The target was the NAD(+)-dependent, decarboxylating 6-phosphogluconate dehydrogenase (gndA) of Haloferax volcanii.

Target sequence: MQLGVIGLGRMGRIVVDRVLDAGHEVVAFDLSAEAVAAAADAGAEPADSVADLVDRLGDDKRIWLMVPAGDAVDATLDDLDPHLDGDDVVVDGGNSHFEESVRRAEACSAAYLDCGTSGGPAGAELGFSLMVGGPQWAYDELTPVFDAVATGPDGHGHMGDSGSGHYVKMVHNGVEYALMQAYGEGFELLAEGRYDLDLESVAKTWNNGAVIRSWLLELCEEAFREEGSDLGDVDDHVAGGSTGTWTVQEALEQEVPVPLIYQSLAERFGSRADDRFSRRLANRLRYGFGRHEVARKDD

Starting nanobody, numbered sequentially: QVQLVETGGGLVQPGGSLRLSCTASGFTFSKYAMNWVRQAPGKGLEWLSGISWSGGSTSYADSVKGRFTISRDNAKNTLYLQMNSLQPDDTAVYFCARTYYTTYDESGYSKYSFDYWGQGTQVTVSS

Predicted structure:
Amino acid sequence: MQLGVIGLGRMGRIVVDRVLDAGHEVVAFDLSAEAVAAAADAGAEPADSVADLVDRLGDDKRIWLMVPAGDAVDATLDDLDPHLDGDDVVVDGGNSHFEESVRRAEACSAAYLDCGTSGGPAGAELGFSLMVGGPQWAYDELTPVFDAVATGPDGHGHMGDSGSGHYVKMVHNGVEYALMQAYGEGFELLAEGRYDLDLESVAKTWNNGAVIRSWLLELCEEAFREEGSDLGDVDDHVAGGSTGTWTVQEALEQEVPVPLIYQSLAERFGSRADDRFSRRLANRLRYGFGRHEVARKDD
Amino acid sequence: QVQLVETGGGLVQPGGSLRLSCTASGFTFSKYAMNWVRQAPGKGLEWLSGISWSGGSTSYADSVKGRFTISRDNAKNTLYLQMNSLQPDDTAVYFCARTYYTTYDESGYSKYSFDYWGQGTQVTVSS
Repeated sequence: MQLGVIGLGRMGRIVVDRVLDAGHEVVAFDLSAEAVAAAADAGAEPADSVADLVDRLGDDKRIWLMVPAGDAVDATLDDLDPHLDGDDVVVDGGNSHFEESVRRAEACSAAYLDCGTSGGPAGAELGFSLMVGGPQWAYDELTPVFDAVATGPDGHGHMGDSGSGHYVKMVHNGVEYALMQAYGEGFELLAEGRYDLDLESVAKTWNNGAVIRSWLLELCEEAFREEGSDLGDVDDHVAGGSTGTWTVQEALEQEVPVPLIYQSLAERFGSRADDRFSRRLANRLRYGFGRHEVARKDD
Repeated sequence: QVQLVETGGGLVQPGGSLRLSCTASGFTFSKYAMNWVRQAPGKGLEWLSGISWSGGSTSYADSVKGRFTISRDNAKNTLYLQMNSLQPDDTAVYFCARTYYTTYDESGYSKYSFDYWGQGTQVTVSS
């Protein structure tokens, strides 16, 4: 089929390359002419604007967005919407908050699929895991494209109504935060514990038959191989946290307890501070309490 | 070496119009998206408008939508900003800036920044 792709960063280019390799046609646009030229060298048809991209697509347009979350999505939809109708399909493959995806689905003249995309740059070789929300018929129409972009036929799925794709992806990232924290704590205990251990060997052994095996654990093994068991000069400042914050906010709204996800997010926030006011006050209160106790006894 | 030179600023009365120009050299102008950004006295930078490398797609901040029009002439390596219905709070230094595609956000999606800026041109809206 013919697919329009808007947004040709690393992730957008993976989509283009995989769709082309599956024998589909791509019309590609990005604000960067260099990005468009690179996609054209790979076999895509270049477009010089959103309007030009739409004009190059046939009837029943199929358009995949790989632009940054936020205003870029809305700006792109504003450019597209005058050219779209209810037979067209737009896929939002970015990292938008699920409520924004619901709003966009309601406002969009085309059918709108929110597609949570997991796998990062490794998706070039492995394909992605795709969590898709929106109308069932639109999902079904794009199955050949999802097959090309995903790891395989089981690497994509229709999650439910509009917003459910980005919602499931958000929750996935919340779980990921908790797993990363749990692995981190376990390996820290091993590193600082009573035995002198080769943590690459531990991670490898665990990932070959233990119940906690995972892709994250494979990355742990790789990290210890590359940095050593002491992690070399890797810093303890952990950036990010937006999707974990969204997960916790949603859990609070729904009154569903997620204490491990919440605590993992708090640990990330704590990693960014060298001098905690709360601990300084606690230390001062210990001194104040002790002196207060002595003074009360002499009264 | 990359250079961006803004011209066309000046003093104008409220309700008036100005057309700013930005002449580019030292790079292939037609390969880059371009932007207008302003800085009012004592304030931070405010993005106003952007235009795709071909000129086919434009975007505007809400504060200038309907009053300002961005355009480009790739044959002349020149970016334009037509400013109509100017008001005193439009008083600022106006910069042209080149969009630069260098990196990805933490999830691997495109991240755009402005790598080269002009020296700016002063626009003053006053009676």

All structures and binding effects were computed rather than measured, and experiments might show otherwise.

The first design combined Y101V, G108V and Y109V in CDR3 and was predicted to bind as poorly as the starting nanobody. Neither could be placed reliably on the target, so there were no contacts to compare, and the starting sequence remained the baseline.

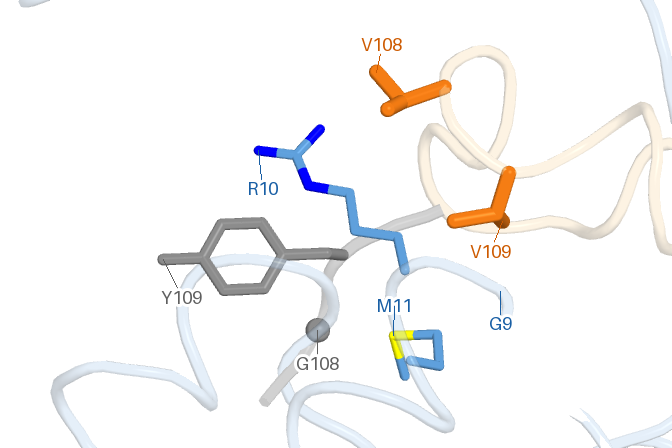
Y109V and G108V near target Gly9, Arg10 and Met11, with the old binder overlaid on the new pose (old side chains gray, new orange, target residues blue). Here and below, any dashes link polar atoms that lie close in one sampled model; the text goes by what most predictions agree on, which may be fewer bonds.

S59Y, in CDR2, left predicted binding equally poor. The complex was as uncertain with tyrosine as with serine, and the substitution was dropped.

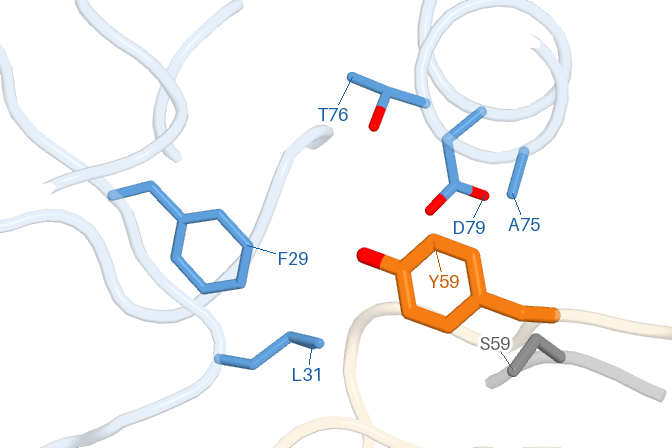
S59Y with target Phe29, Leu31, Ala75 and Asp79.

With S107E in CDR3, the nanobody was predicted to bind more tightly. It now had a defined binding mode, in which Glu107 formed a salt bridge with target Lys169. That attraction probably outweighed repulsion from the nearby target Glu176. This design became the baseline.

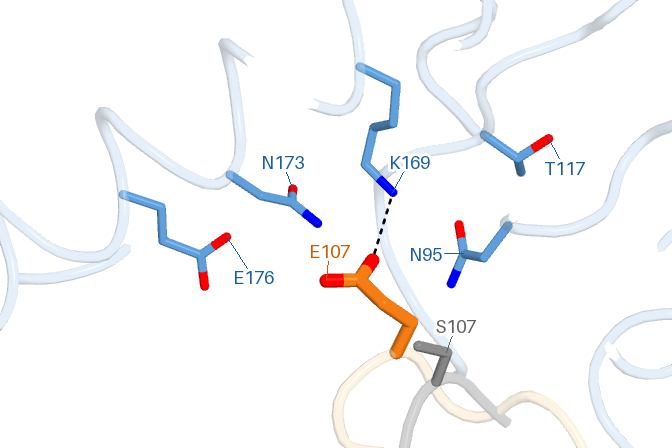
S107E with target Asn95, Lys169, Asn173 and Glu176.

A design pairing E107T with S110V was predicted to bind more weakly and was discarded. In the baseline, Glu107 had paired with target Lys169, while Ser110 only grazed target Gly9, Arg10 and Pro68. The variant had no dependable placement. Loss of the charge was a plausible cause, although the two substitutions were not separated.

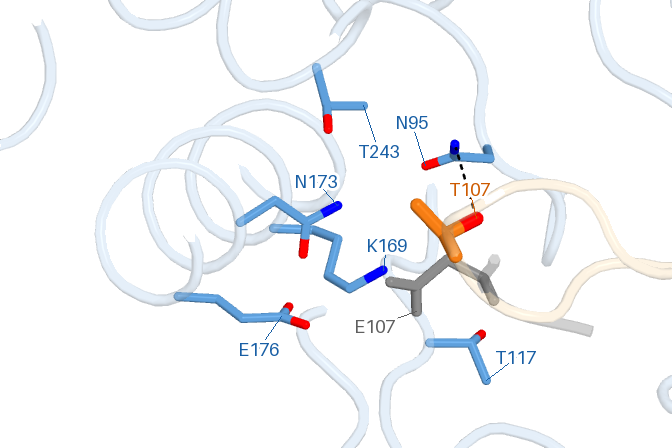
E107T with target Asn95, Lys169, Asn173 and Glu176.

Y104S, E107W and Y109H together weakened predicted binding, so the baseline stood. Tyr104 had rested against target Arg10, and Tyr109 had fitted against target Met11, Met66, Gly94 and Asn95 while hydrogen-bonding to the Gly93 backbone. With both tyrosines shortened and the charge at 107 replaced by a bulky ring, the binding mode became uncertain. Any of the three could have been responsible.

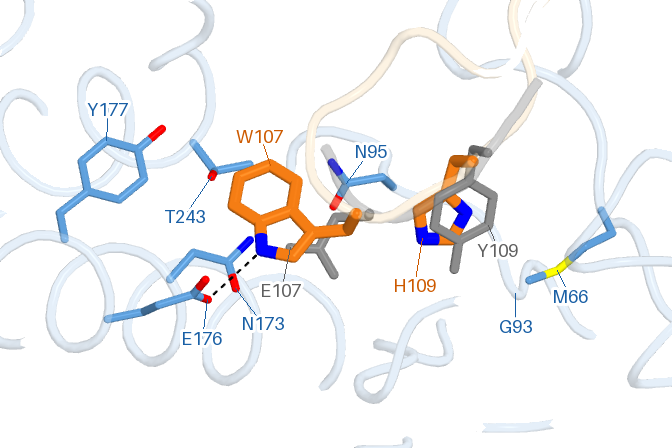
E107W and Y109H with target Met66, Gly93, Asn95 and Glu176.

T103E made little difference to predicted binding and was not kept. Neither threonine nor glutamate at this CDR3 position engaged the target consistently. Elsewhere, binder Ala33 and Tyr101 lost their packing against target Leu31 and Asp30, respectively, at no evident cost.

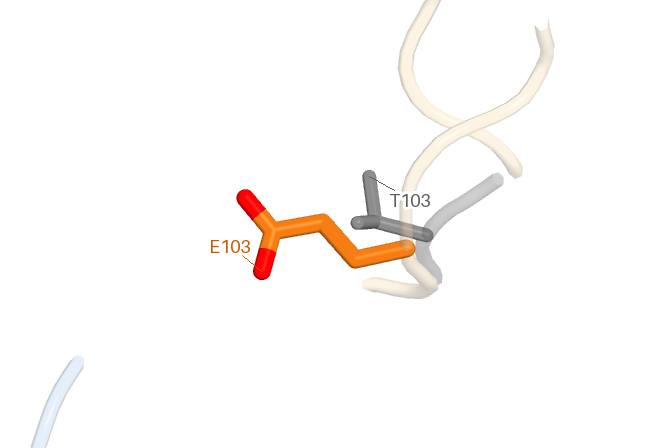
T103E, with no target residue near enough to draw.

The combination of T99L, T103E and S110R was predicted to bind far more tightly and became the baseline. Unlike the threonine it replaced, Leu99 made hydrophobic contact with target Leu31. Arg110 reached further than serine, forming a salt bridge with target Asp30 and a hydrogen bond to the target Leu8 backbone. Glu103 still had no regular partner. Binder Tyr104 gained contact with target Gly9, while binder Tyr101 released target Asp30 and binder Glu106 lost its hydrogen bond to target Tyr177. Because T103E alone had been neutral, the gain probably came from Leu99, Arg110 or both.

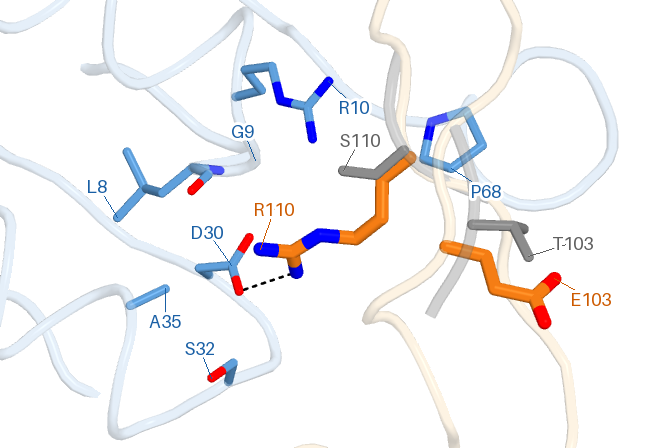
S110R and T103E with target Leu8, Gly9, Arg10 and Asp30.

When E107T was made alone, the design was predicted to bind far more weakly. Glu107 had supplied hydrogen bonds to target Asn95 and Asn173 as well as the salt bridge to Lys169. Short, neutral threonine presumably could not sustain this network, and no reliable complex emerged. The baseline retained glutamate.

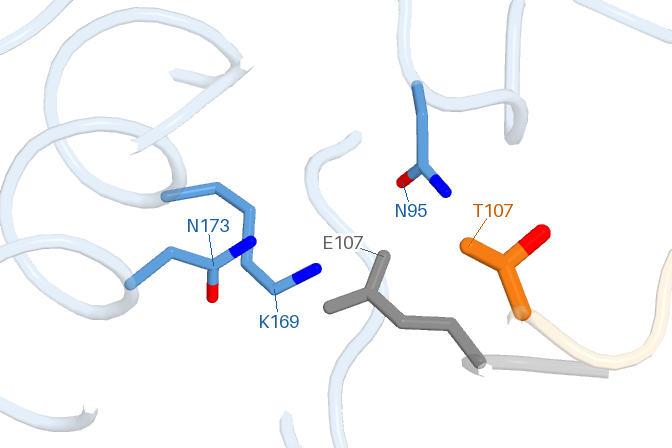
E107T with target Asn95, Lys169 and Asn173.

A design carrying S59Y, L99T and K111T was predicted to bind much more weakly and was set aside. Tyr59 kept serine's contact with target Ala75 and added Asp79, and Thr111 brushed target Pro68, whereas lysine had lacked a stable partner. Thr99, however, gave up target Leu31. Among other shifts, binder Glu107 and Tyr109 lost interactions with target Asn95. Removing the leucine pairing was a likely cause, but was not tested alone.

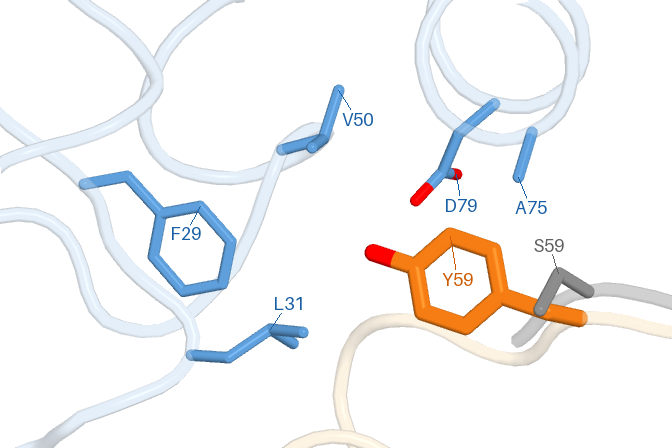
S59Y with target Phe29, Leu31, Val50, Ala75 and Asp79.

S59Y by itself was predicted to bind about as tightly as the baseline and was not adopted. The ring added target Leu31 to the existing Ala75 contact. Gains elsewhere, including a backbone hydrogen bond between binder Lys31 and target Ala33, may have been offset by losses such as the salt bridge from binder Lys65 to target Asp78. This result pointed to L99T or K111T as the source of the preceding drop.

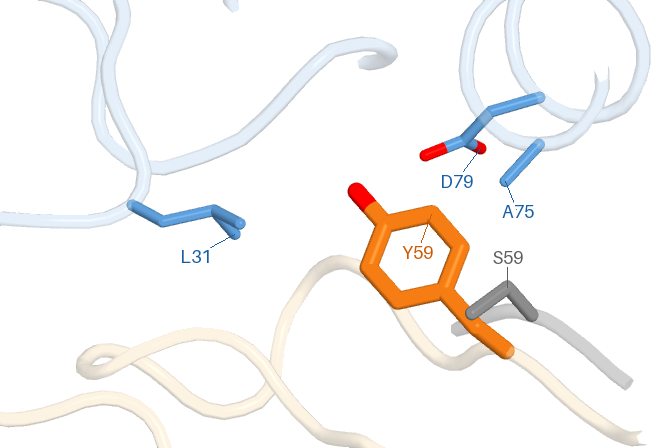
S59Y with target Leu31, Ala75 and Asp79.

Tighter binding was predicted for Y100T with Y101F, and both entered the baseline. Position 100 made no lasting target contact before or after. Tyr101 had lain against target Ser32, whereas Phe101 also reached Leu31, a plausible partner for the less polar ring. Binder Glu106 gained a salt bridge with target Arg268, although binder Tyr104 lost its packing with target Gly9 and binder Arg110 its hydrogen bond to target Leu8. Neither substitution could be credited individually.

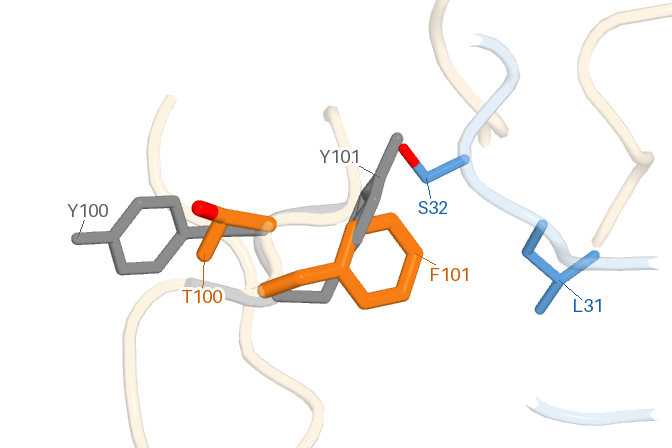
Y101F and Y100T with target Leu31 and Ser32.

The next design introduced G50L, D105P and E107T and was predicted to bind more tightly, so all three were carried forward. In CDR2, Leu50 met target Leu31, which glycine had not engaged. Pro105, like the aspartate before it, had no persistent contact. Thr107 surrendered the glutamate's polar network and only skimmed target Met11, Gly120 and Pro121. Meanwhile, binder Glu103 replaced Tyr104 against target Arg10 and formed a salt bridge with it, while binder Phe101 and Glu106 lost their links to target Ser32 and Arg268. The added hydrophobic packing, the new charge pair or a loop stiffened by proline may have compensated for the previously costly E107T.

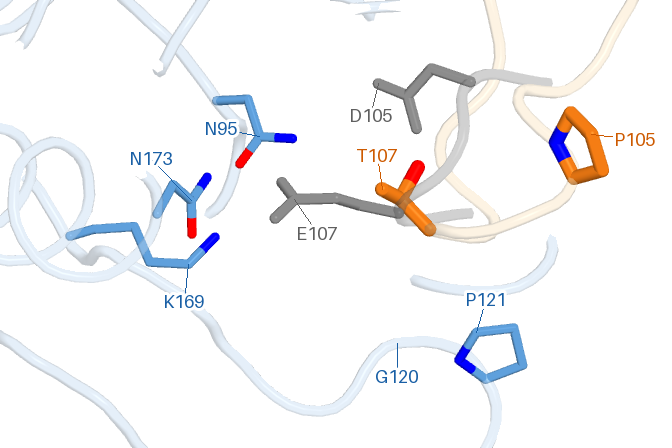
E107T and D105P with target Asn95, Gly120, Pro121 and Lys169.

G56A, in CDR2, gave a design predicted to bind more weakly, and glycine was kept. Gly56 had lightly touched target Ser49. Alanine added only a glancing contact with target Asp48, while binder Ser59 lost its packing against target Ala75. The methyl group may have disturbed a loop shape that suited glycine, though the contacts did not establish this.

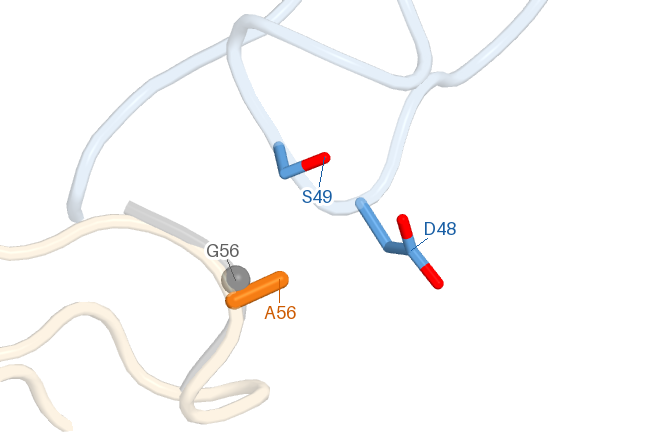
G56A with target Asp48 and Ser49.

With W53R, the nanobody was predicted to bind far more weakly, and the substitution was rejected. Trp53 in CDR2 had spread across target Phe29, Leu31, Ser32, Ala33 and Asp48 and hydrogen-bonded to the Asp30 backbone. Flexible, charged arginine probably could not replace that broad, flat ring, and the binder no longer docked convincingly.

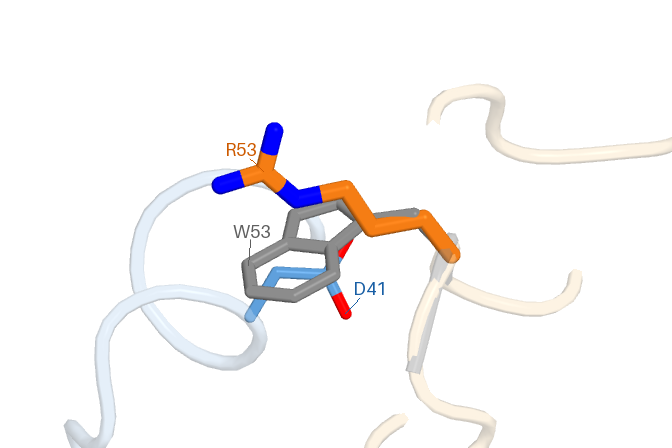
W53R near target Asp41, with the old binder overlaid on the new pose.

The best design overall carried G50L, T99L, Y100T, Y101F, T103E, D105P, S107T and S110R. It had a confidently modelled interface and was predicted to bind far more tightly than the starting nanobody.

Final sequence: QVQLVETGGGLVQPGGSLRLSCTASGFTFSKYAMNWVRQAPGKGLEWLSLISWSGGSTSYADSVKGRFTISRDNAKNTLYLQMNSLQPDDTAVYFCARLTFTEYPETGYRKYSFDYWGQGTQVTVSS

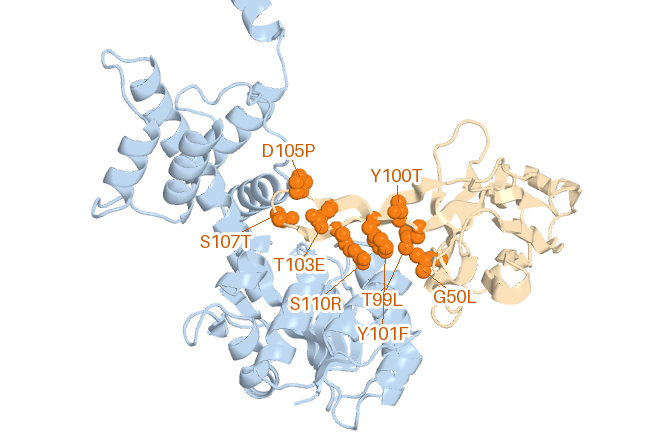
The final complex, with the target pale blue, the binder pale orange and side chains that differ from the start as orange spheres.

Overall, the predictions favored surrounding target Leu31 with nonpolar and aromatic side chains, here binder Ala33, Leu50, Trp53, Leu99 and Tyr112, with Tyr109 covering a second patch at target Met11 and Met66. The preferred design also matched charges, pairing binder Arg110, Glu103 and Lys65 with target Asp30, Arg10 and Asp78, respectively, although the benefit of each pair was not isolated. Tyrosine at binder position 59 offered no predicted advantage. The predictions argued against replacing the binder's Trp53 with arginine, enlarging Gly56 even to alanine and, less certainly, returning Leu99 to threonine. They also favored keeping glutamate at 107, opposite target Lys169, unless other changes compensated, since threonine was tolerated there only alongside G50L and D105P.